The binder covers a patch of strands and adjoining loops on glycine cleavage system protein H from Nocardiaceae. Valine, methionine, leucine, threonine and proline side chains make up much of this surface, with an arginine among them. The binder is a nanobody that meets the patch mainly through its CDR2 and CDR3 loops. All structures and binding outcomes here are computational estimates, and none has been measured.

Target sequence: MTAALSSARRLFSTEHSWMAVDPFGSPAQTPSRVGVTPTALGGAADILGVDLPTVRTVLTAGDACGTIRTSTGTVTVFAPASGMVTIVNPAVHEDPSIVAADPLGAGWLFAVLTPAASSFDDLTTREPTDAARVGS

Starting nanobody: EVKLVESGGGLVQPGGSLRLSCAASGFTFSNVIIGWYRQTPGKQRDLVADIVSFVPPNYGDSVKGRFTISRDNTKNTVYLQMNSLKPEDTAVYYCARGFIFNKSGPTYWGQGTQVTVSS

In silico complex, binder last:
């Protein structure tokens, strides 16, 4: 049985990234998966590659921490929270197209271990509408 | 109060083995990075190995394949198994702790334990 937390939920940043948390929002027990939303991808279906932070990288919330190269341009990944990268999704390395095929699920990018005293007040339980536009 | 107490050092012949222990108190192991460093006279402390939850251990290049770091959360203890010891492994070995979110490195250090590998 592959159930992590059976009711894990996602919190969303204004930069169109998401972080999976347990249903009670506890930050310090296990690493939290991070990905991007369909809005971040802007409808791009062709993922040419990704550049993701290495294991043990320490991120600050809001940092540009990776890129997703698409046929229509480059999407910047922003950290939704501060934490240490614990694992980068090996399925994305094997087949980057999963990022577009299932961005909220199997297309997660990496996981972070957050500080015990983390606050997620800047994250929301619903994906923000239209605030971030990719481009110049 | 954070406290780190090293033990297990001593004199060993080349090719031999030692196991160092670092008994930790005053904190929980979550969200911390604990490691072993070593220092020879006149040189800086060099990373030997470190461990943090949910990631593979990290090793200095000169010890990869010979040393293994591990931890026992129930005993609040970190171990360094040192195999195939060489004279160049002779040093004072320190247990050290930092937080995973502090890029400055370890902030708490033990007193050190001497390891001597003599031919």
């Amino acid at each position: 049985m592959t159930a992590a937390l059976s009711s894990a939920r996602r919190l969303f940043s204004t930069e169109h990234s998401w972080m999976a948390v347990d249903p009670f929002g506890s930050p310090a027990q296990t690493p939290s998966r991070v990905g991007v939303t369909p809005t971040a991808l802007g409808g791009a279906a062709d993922i040419l590659g990704v550049d993701l932070p290495t294991v043990r990288t320490v991120l600050t919330a809001g940092d540009a921490c990776g890129t997703i190269r698409t046929s229509t341009g480059t999407v910047t990944v922003f950290a939704p929270a501060s934490g240490m990268v614990t694992i980068v999704n090996p399925a994305v390395h094997e087949d980057p197209s999963i990022v577009a095929a299932d961005p909220l699920g199997a297309g997660w990018l990496f996981a972070v271990l957050t500080p015990a005293a983390s606050s997620f007040d800047d994250l929301t339980t619903r994906e923000p509408t239209d605030a971030a536009r990719v481009g110049s | 109060e954070v406290k780190l107490v090293e033990s297990g050092g001593g004199l060993v012949q080349p090719g031999g083995s030692l196991r160092l222990s670092c008994a930790a108190s005053g904190f929980t192991f979550s969200n911390v990075i604990i490691g072993w460093y070593r220092q020879t006279p006149g040189k800086q402390r060099d990373l030997v190995a470190d461990i943090v939850s949910f990631v593979p251990p990290n090793y200095g290049d000169s010890v990869k394949g010979r040393f293994t770091i591990s931890r026992d959360n129930t005993k609040n203890t970190v171990y360094l198994q040192m195999n195939s010891l060489k004279p160049e492994d002779t040093a004072v070995y320190y247990c050290a702790r930092g937080f995973i979110f502090n890029k400055s490195g370890p902030t708490y250090w033990g007193q050190g334990t001497q390891v001597t590998v003599s031919s």

Residues are numbered sequentially along each chain, not by an antibody scheme.

## Design 1: V52T+F54Y+F101M

Binder Phe54 rests on target Thr30, Pro31, Thr86 and Leu113, and binder Phe101 on target Gly83, Thr114 and Pro115. Binder Val52 only grazes target Arg56 and Met84. With all three replaced, predicted affinity is lower than at the start. No reliable pose emerges, so the cost cannot be assigned, although disturbing both aromatic contacts is a plausible cause.

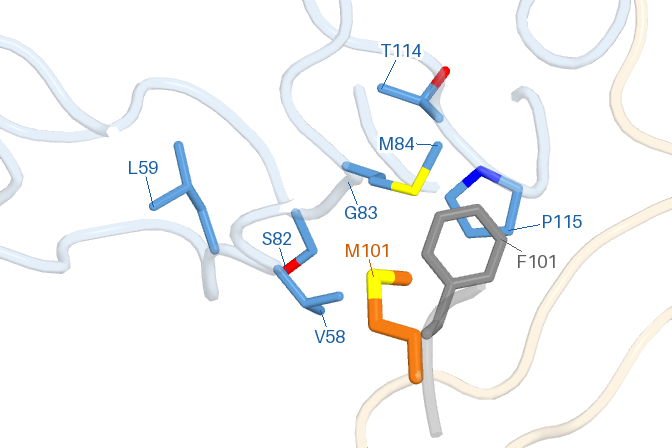
F101M is shown near target Gly83, Thr114 and Pro115, with the old side chain gray, the new one orange and target residues blue. Here and below, any dashes link polar atoms that lie close in one sampled model; the discussion ignores those that don't recur across predictions.

## Design 2: D50Q+V52I+I100V

Binder Asp50 forms a salt bridge with target Arg56, binder Val52 lies nearby, and binder Ile100 contacts target Met84 and Leu113. This design underperforms the start in silico, and its placement is uncertain. Glutamine cannot supply the negative charge, and valine is shorter than isoleucine; either loss could contribute.

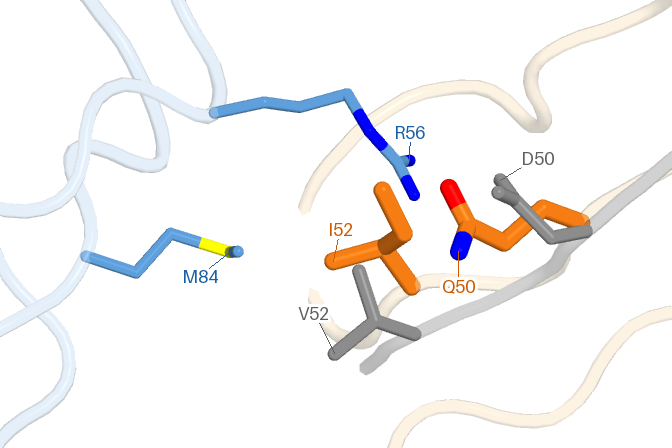
V52I and D50Q are overlaid on the earlier pose beside target Arg56 and Met84.

## Design 3: N31F+N102D+T107D

Binder Asn31 skims target Ala28 and the stretch from Leu113 to Ala116, while binder Asn102 and Thr107 have no steady partners. Predicted affinity is essentially unchanged, and the starting design stays. The new Phe31 lies against target Ala28, Leu113, Thr114 and Pro115, but binder Ile100 loses target Leu113, perhaps offsetting the gain.

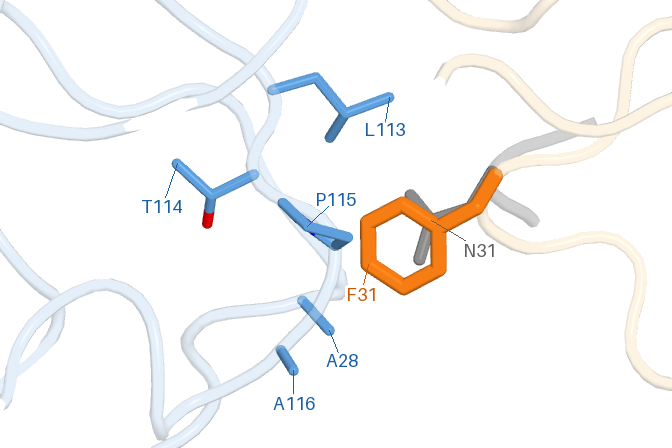
N31F is shown with target Ala28, Leu113, Thr114 and Pro115.

## Design 4: F54P+P56E+N58T

These edits replace the binder's Phe54 ring beside target Pro31 and Leu113, its Pro56, whose backbone hydrogen-bonds to target Arg56, and its Asn58, which brushes that arginine. They are predicted to impair binding, and no dependable pose results. Removing the ring and relocating a proline may alter both the packing and the shape of CDR2.

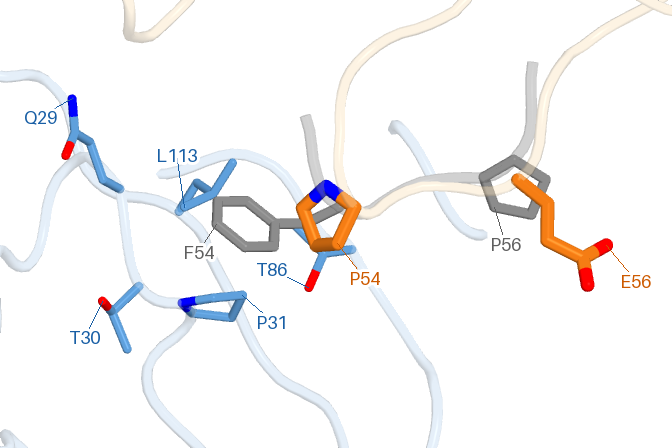
F54P and P56E are shown with target Thr30, Pro31, Thr86 and Leu113.

## Design 5: N31F+I100F

Phenylalanines replace binder Asn31, loosely placed near target Pro115, and binder Ile100, which sits on target Met84 and Leu113. The pair outperforms the start in silico and is carried forward. Binder Phe31 meets target Pro115, binder Phe100 adds target Gly83 to the isoleucine's contacts, and binder Val55 now reaches target Met84. Larger nonpolar side chains may cover the patch more fully, though neither edit is tested alone.

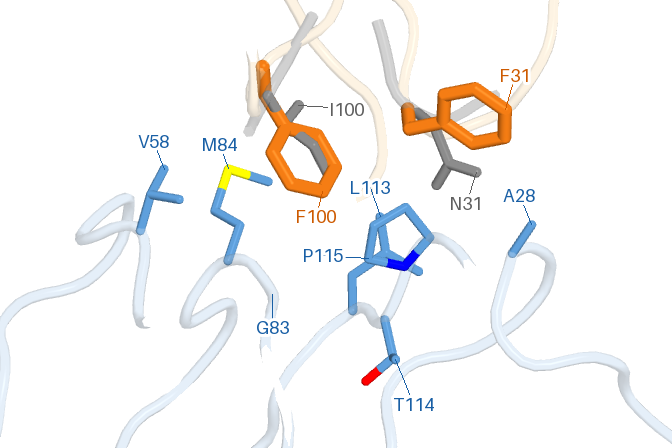
I100F and N31F are shown with target Gly83, Met84, Leu113 and Pro115.

## Design 6: S30P+V55A+N58E

In the best design so far, binder Ser30 touches target Leu113, binder Val55 nestles among target Val55, Arg56, Met84 and Thr86, and binder Asn58 lies at the edge of the arginine. Predicted affinity is much lower after these edits. The complex cannot be modelled with confidence, and this design alone does not reveal which edit is responsible.

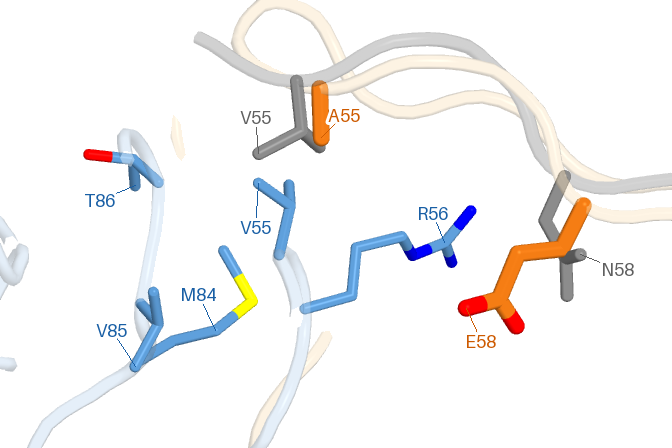
V55A and N58E are shown with target Val55, Arg56, Met84 and Thr86.

## Design 7: V55A

Here the only edit shortens binder Val55, in its niche among target Val55, Arg56, Met84 and Thr86. The result is a far poorer predicted binder than design 5, with no settled pose. This edit could account for the previous outcome by itself. The branched valine probably fills a space that alanine's methyl group leaves open.

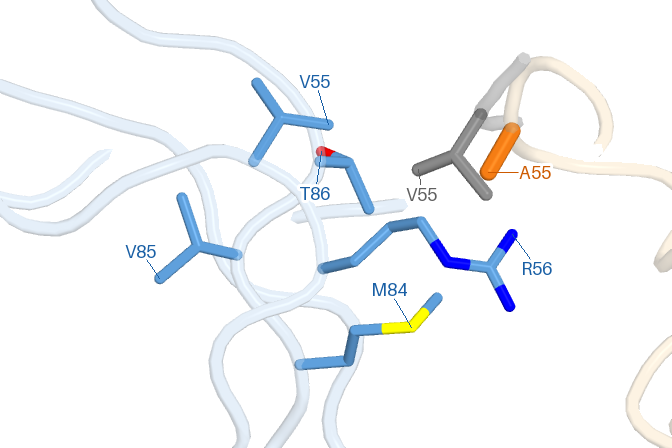
V55A is overlaid on the earlier pose among target Val55, Arg56, Met84 and Thr86.

## Design 8: I33L+F54N+K103P

Binder Ile33 just reaches target Arg56, and binder Lys103 now has no lasting contact. Binder Phe54 spans target Gln29, Thr30, Pro31, Thr86 and Leu113. In silico, the edited nanobody underperforms design 5 by a wide margin. Its position is unresolved, but small, polar asparagine seems a poor substitute for the ring, and the other edits may add to the loss.

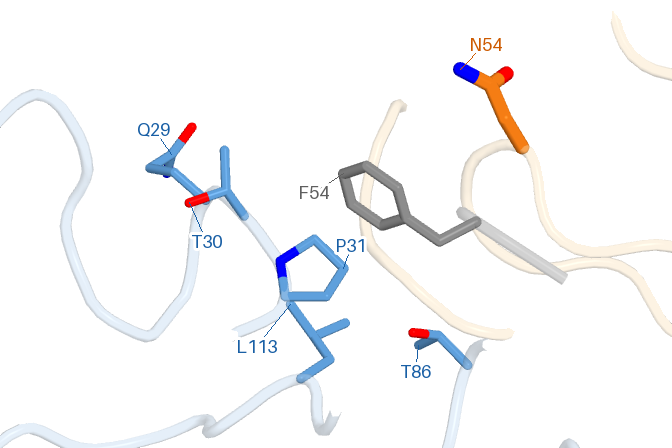
F54N is overlaid on the earlier pose near target Pro31, Thr86 and Leu113.

## Design 9: N58E

Binder Asn58, in glancing contact with target Arg56, becomes a negatively charged glutamate. Predicted affinity stays about level, and design 5 remains the best design so far. The glutamate also only grazes the arginine, which suggests that a nearby opposite charge adds little without a close pairing.

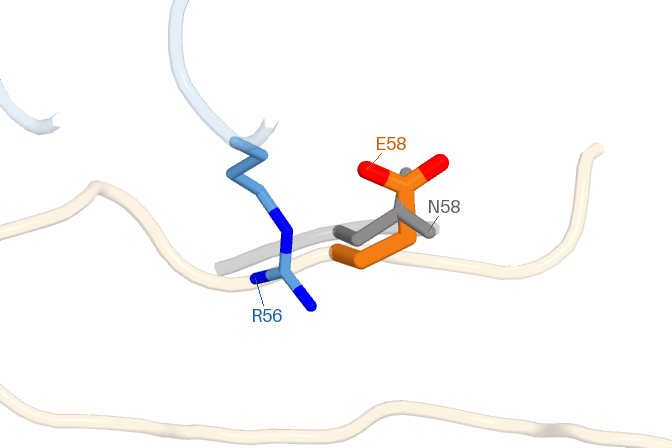
N58E is shown beside target Arg56.

## Design 10: F29D+N58E+N102D

The same edit near target Arg56 comes with aspartates in place of binder Phe29 and Asn102, neither of which steadily touches the target. Predicted affinity is higher, and all three edits are kept. Binder Glu58 now lies against target Arg56 and forms a salt bridge. Binder Phe100 trades target Leu113 for Arg56 and Val58, binder Phe101 gains target Val58, and binder Val52 loses target Met84. The new aspartates make no steady contact, yet N58E alone is neutral, so one or both may help indirectly by shifting the loops.

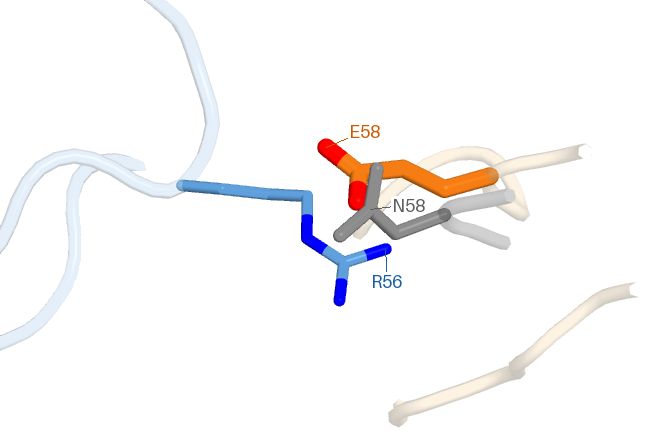
N58E is shown with target Arg56.

## Design 11: F31H+D50L

Binder Phe31 covers target Ala28, Leu113, Thr114 and Pro115, while binder Asp50 pairs with target Arg56. Replacing both is predicted to impair binding severely relative to design 10, and leaves no trustworthy pose. Leucine cannot form the salt bridge and histidine is more polar than phenylalanine, so both may contribute.

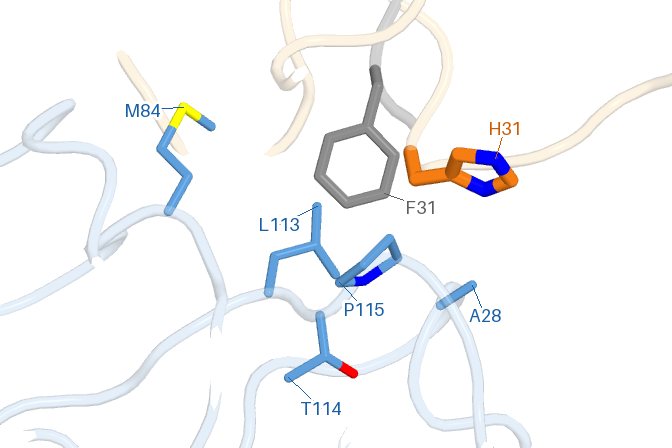
F31H is shown with target Ala28, Leu113, Thr114 and Pro115.

## Design 12: S30L+P57Y

Binder Ser30 now hydrogen-bonds to the backbone of target Ala28, and binder Pro57 lightly touches target Arg56. Predicted affinity is far lower with these edits. Without a credible pose, contacts cannot explain the drop; added bulk or the loss of proline's restraint on CDR2 are possibilities.

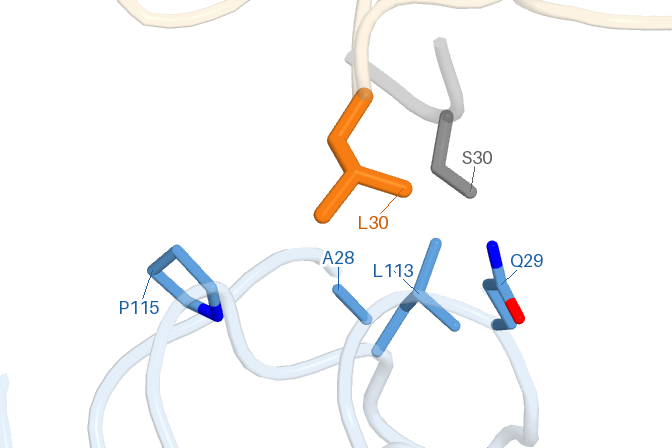
S30L is overlaid on the earlier pose near target Ala28, Gln29 and Leu113.

## Design 13: F54L

Leucine replaces binder Phe54, which in design 10 contacts target Gln29, Pro31, Thr86 and Leu113. This is a poorer predicted binder. The leucine retains only target Pro31 and Leu113, and binder Glu58 loses its packing against target Arg56. Being nonpolar appears insufficient here, since the broad ring reaches surface that leucine misses.

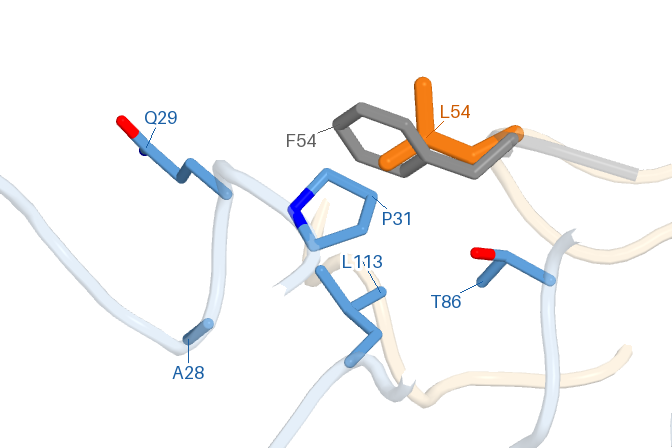
F54L is shown with target Gln29, Pro31, Thr86 and Leu113.

## Design 14: S30M+D50T+S53R

Binder Ser30 bonds to the backbone of target Ala28, binder Asp50 pairs with target Arg56, and binder Ser53 skims target Met84. The variant greatly underperforms design 10 in silico. Binder Met30 contacts target Ala28, Gln29 and Leu113, and binder Arg53 stays peripheral, while binder Thr50 offers the target arginine only a hydrogen bond. Binder Phe54 and Phe100 lose target Gln29 and Arg56, respectively. Giving up a salt bridge while adding positive charge is a likely cause.

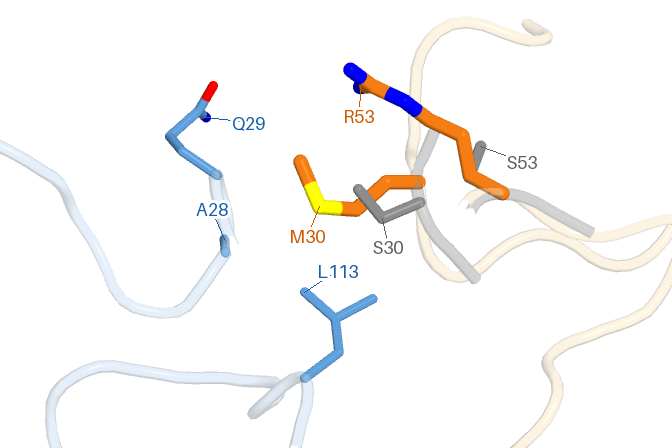
S30M and S53R are shown with target Ala28, Gln29 and Leu113.

## Design 15: S53D+F100I

Binder Ser53, at the fringe of target Met84, becomes aspartate, and binder Phe100, lying on target Arg56, Val58 and Met84, reverts to isoleucine. Predicted binding is much the same, so design 10 stays. Binder Asp53 remains marginal, binder Ile100 keeps only target Met84, and binder Pro56 loses its backbone bond to target Arg56. These contacts do not explain the tie; the ring may be dispensable here, or the added acid may compensate.

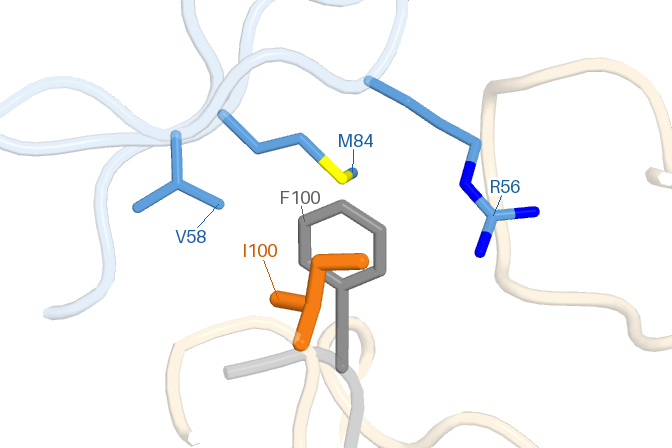
F100I is shown with target Arg56, Val58 and Met84.

## Design 16: S30P

Proline replaces binder Ser30, the hydrogen-bond partner of the target Ala28 backbone. The edit is predicted to improve binding and is carried forward. Binder Pro30 settles against target Leu113, while binder Phe31 lets go of target Ala28. Nonpolar contact and a stiffer CDR1 may outweigh the lost bond. The same edit appears in design 6, where V55A probably masks any benefit.

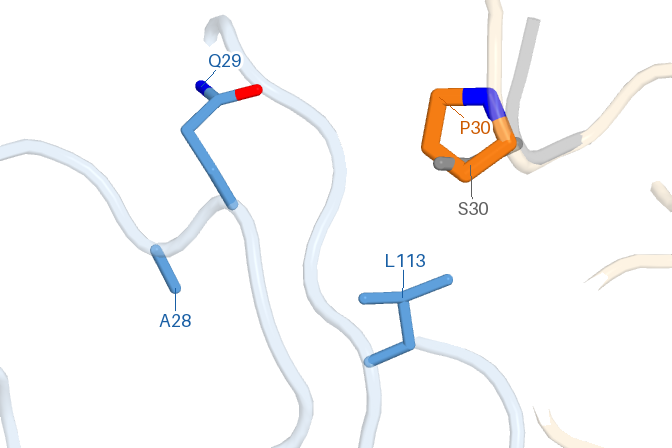
S30P is shown with target Ala28, Gln29 and Leu113.

## Design 17: F54L+E58R

Binder Phe54 rests on target Thr30, Pro31, Thr86 and Leu113, and binder Glu58 forms a salt bridge with target Arg56. After both edits, predicted affinity is much lower than for design 16. Leucine again keeps only target Pro31 and Leu113. Binder Arg58 puts a positive charge against target Arg56, which also loses its bond to the binder's Pro56 backbone. Repulsion probably compounds the cost of removing the ring.

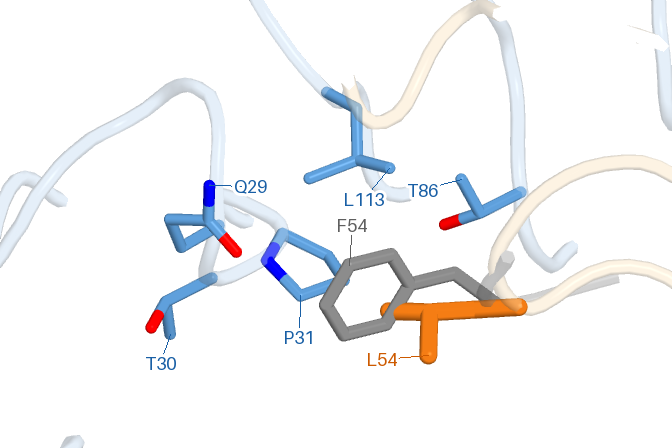
F54L is shown with target Thr30, Pro31, Thr86 and Leu113.

## The resulting interface

Design 16 is the best overall, carrying F29D+S30P+N31F+N58E+I100F+N102D. It is a far better predicted binder than the start, although its modelled interface is only moderately confident.

Final nanobody: EVKLVESGGGLVQPGGSLRLSCAASGFTDPFVIIGWYRQTPGKQRDLVADIVSFVPPEYGDSVKGRFTISRDNTKNTVYLQMNSLKPEDTAVYYCARGFFFDKSGPTYWGQGTQVTVSS

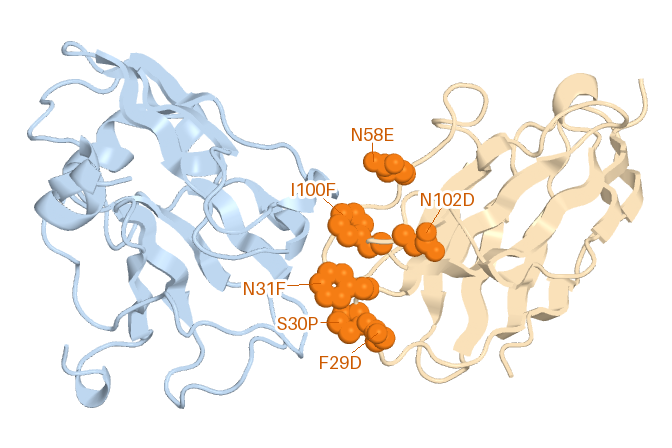
The whole final complex is shown with the target pale blue, the binder pale orange and side chains that differ from the start as orange spheres.

The predictions favor negative charge around target Arg56, supplied by binder Asp50 and Glu58 alongside a backbone hydrogen bond from binder Pro56. The glutamate's salt bridge first appears together with aspartates at binder positions 29 and 102, so the evidence supports those edits as a set.

On the neighboring nonpolar surface, they favor side chains of the right reach. Single edits give the clearest support to a branched valine at binder position 55, against target Val55, Arg56, Met84 and Thr86; a phenylalanine at binder position 54, spanning target Pro31, Thr86 and Leu113; and a proline at binder position 30, on target Leu113. Binder Phe31, Phe100 and Phe101 extend the cover over target Val58, Gly83, Met84 and Pro115, though isoleucine serves about as well at binder position 100 when paired with S53D.

The predictions argue against shrinking binder Phe54 or Val55. Less directly, because the evidence comes from combined edits, they also argue against removing the charge of binder Asp50, replacing the CDR2 prolines, or placing a positive side chain beside target Arg56.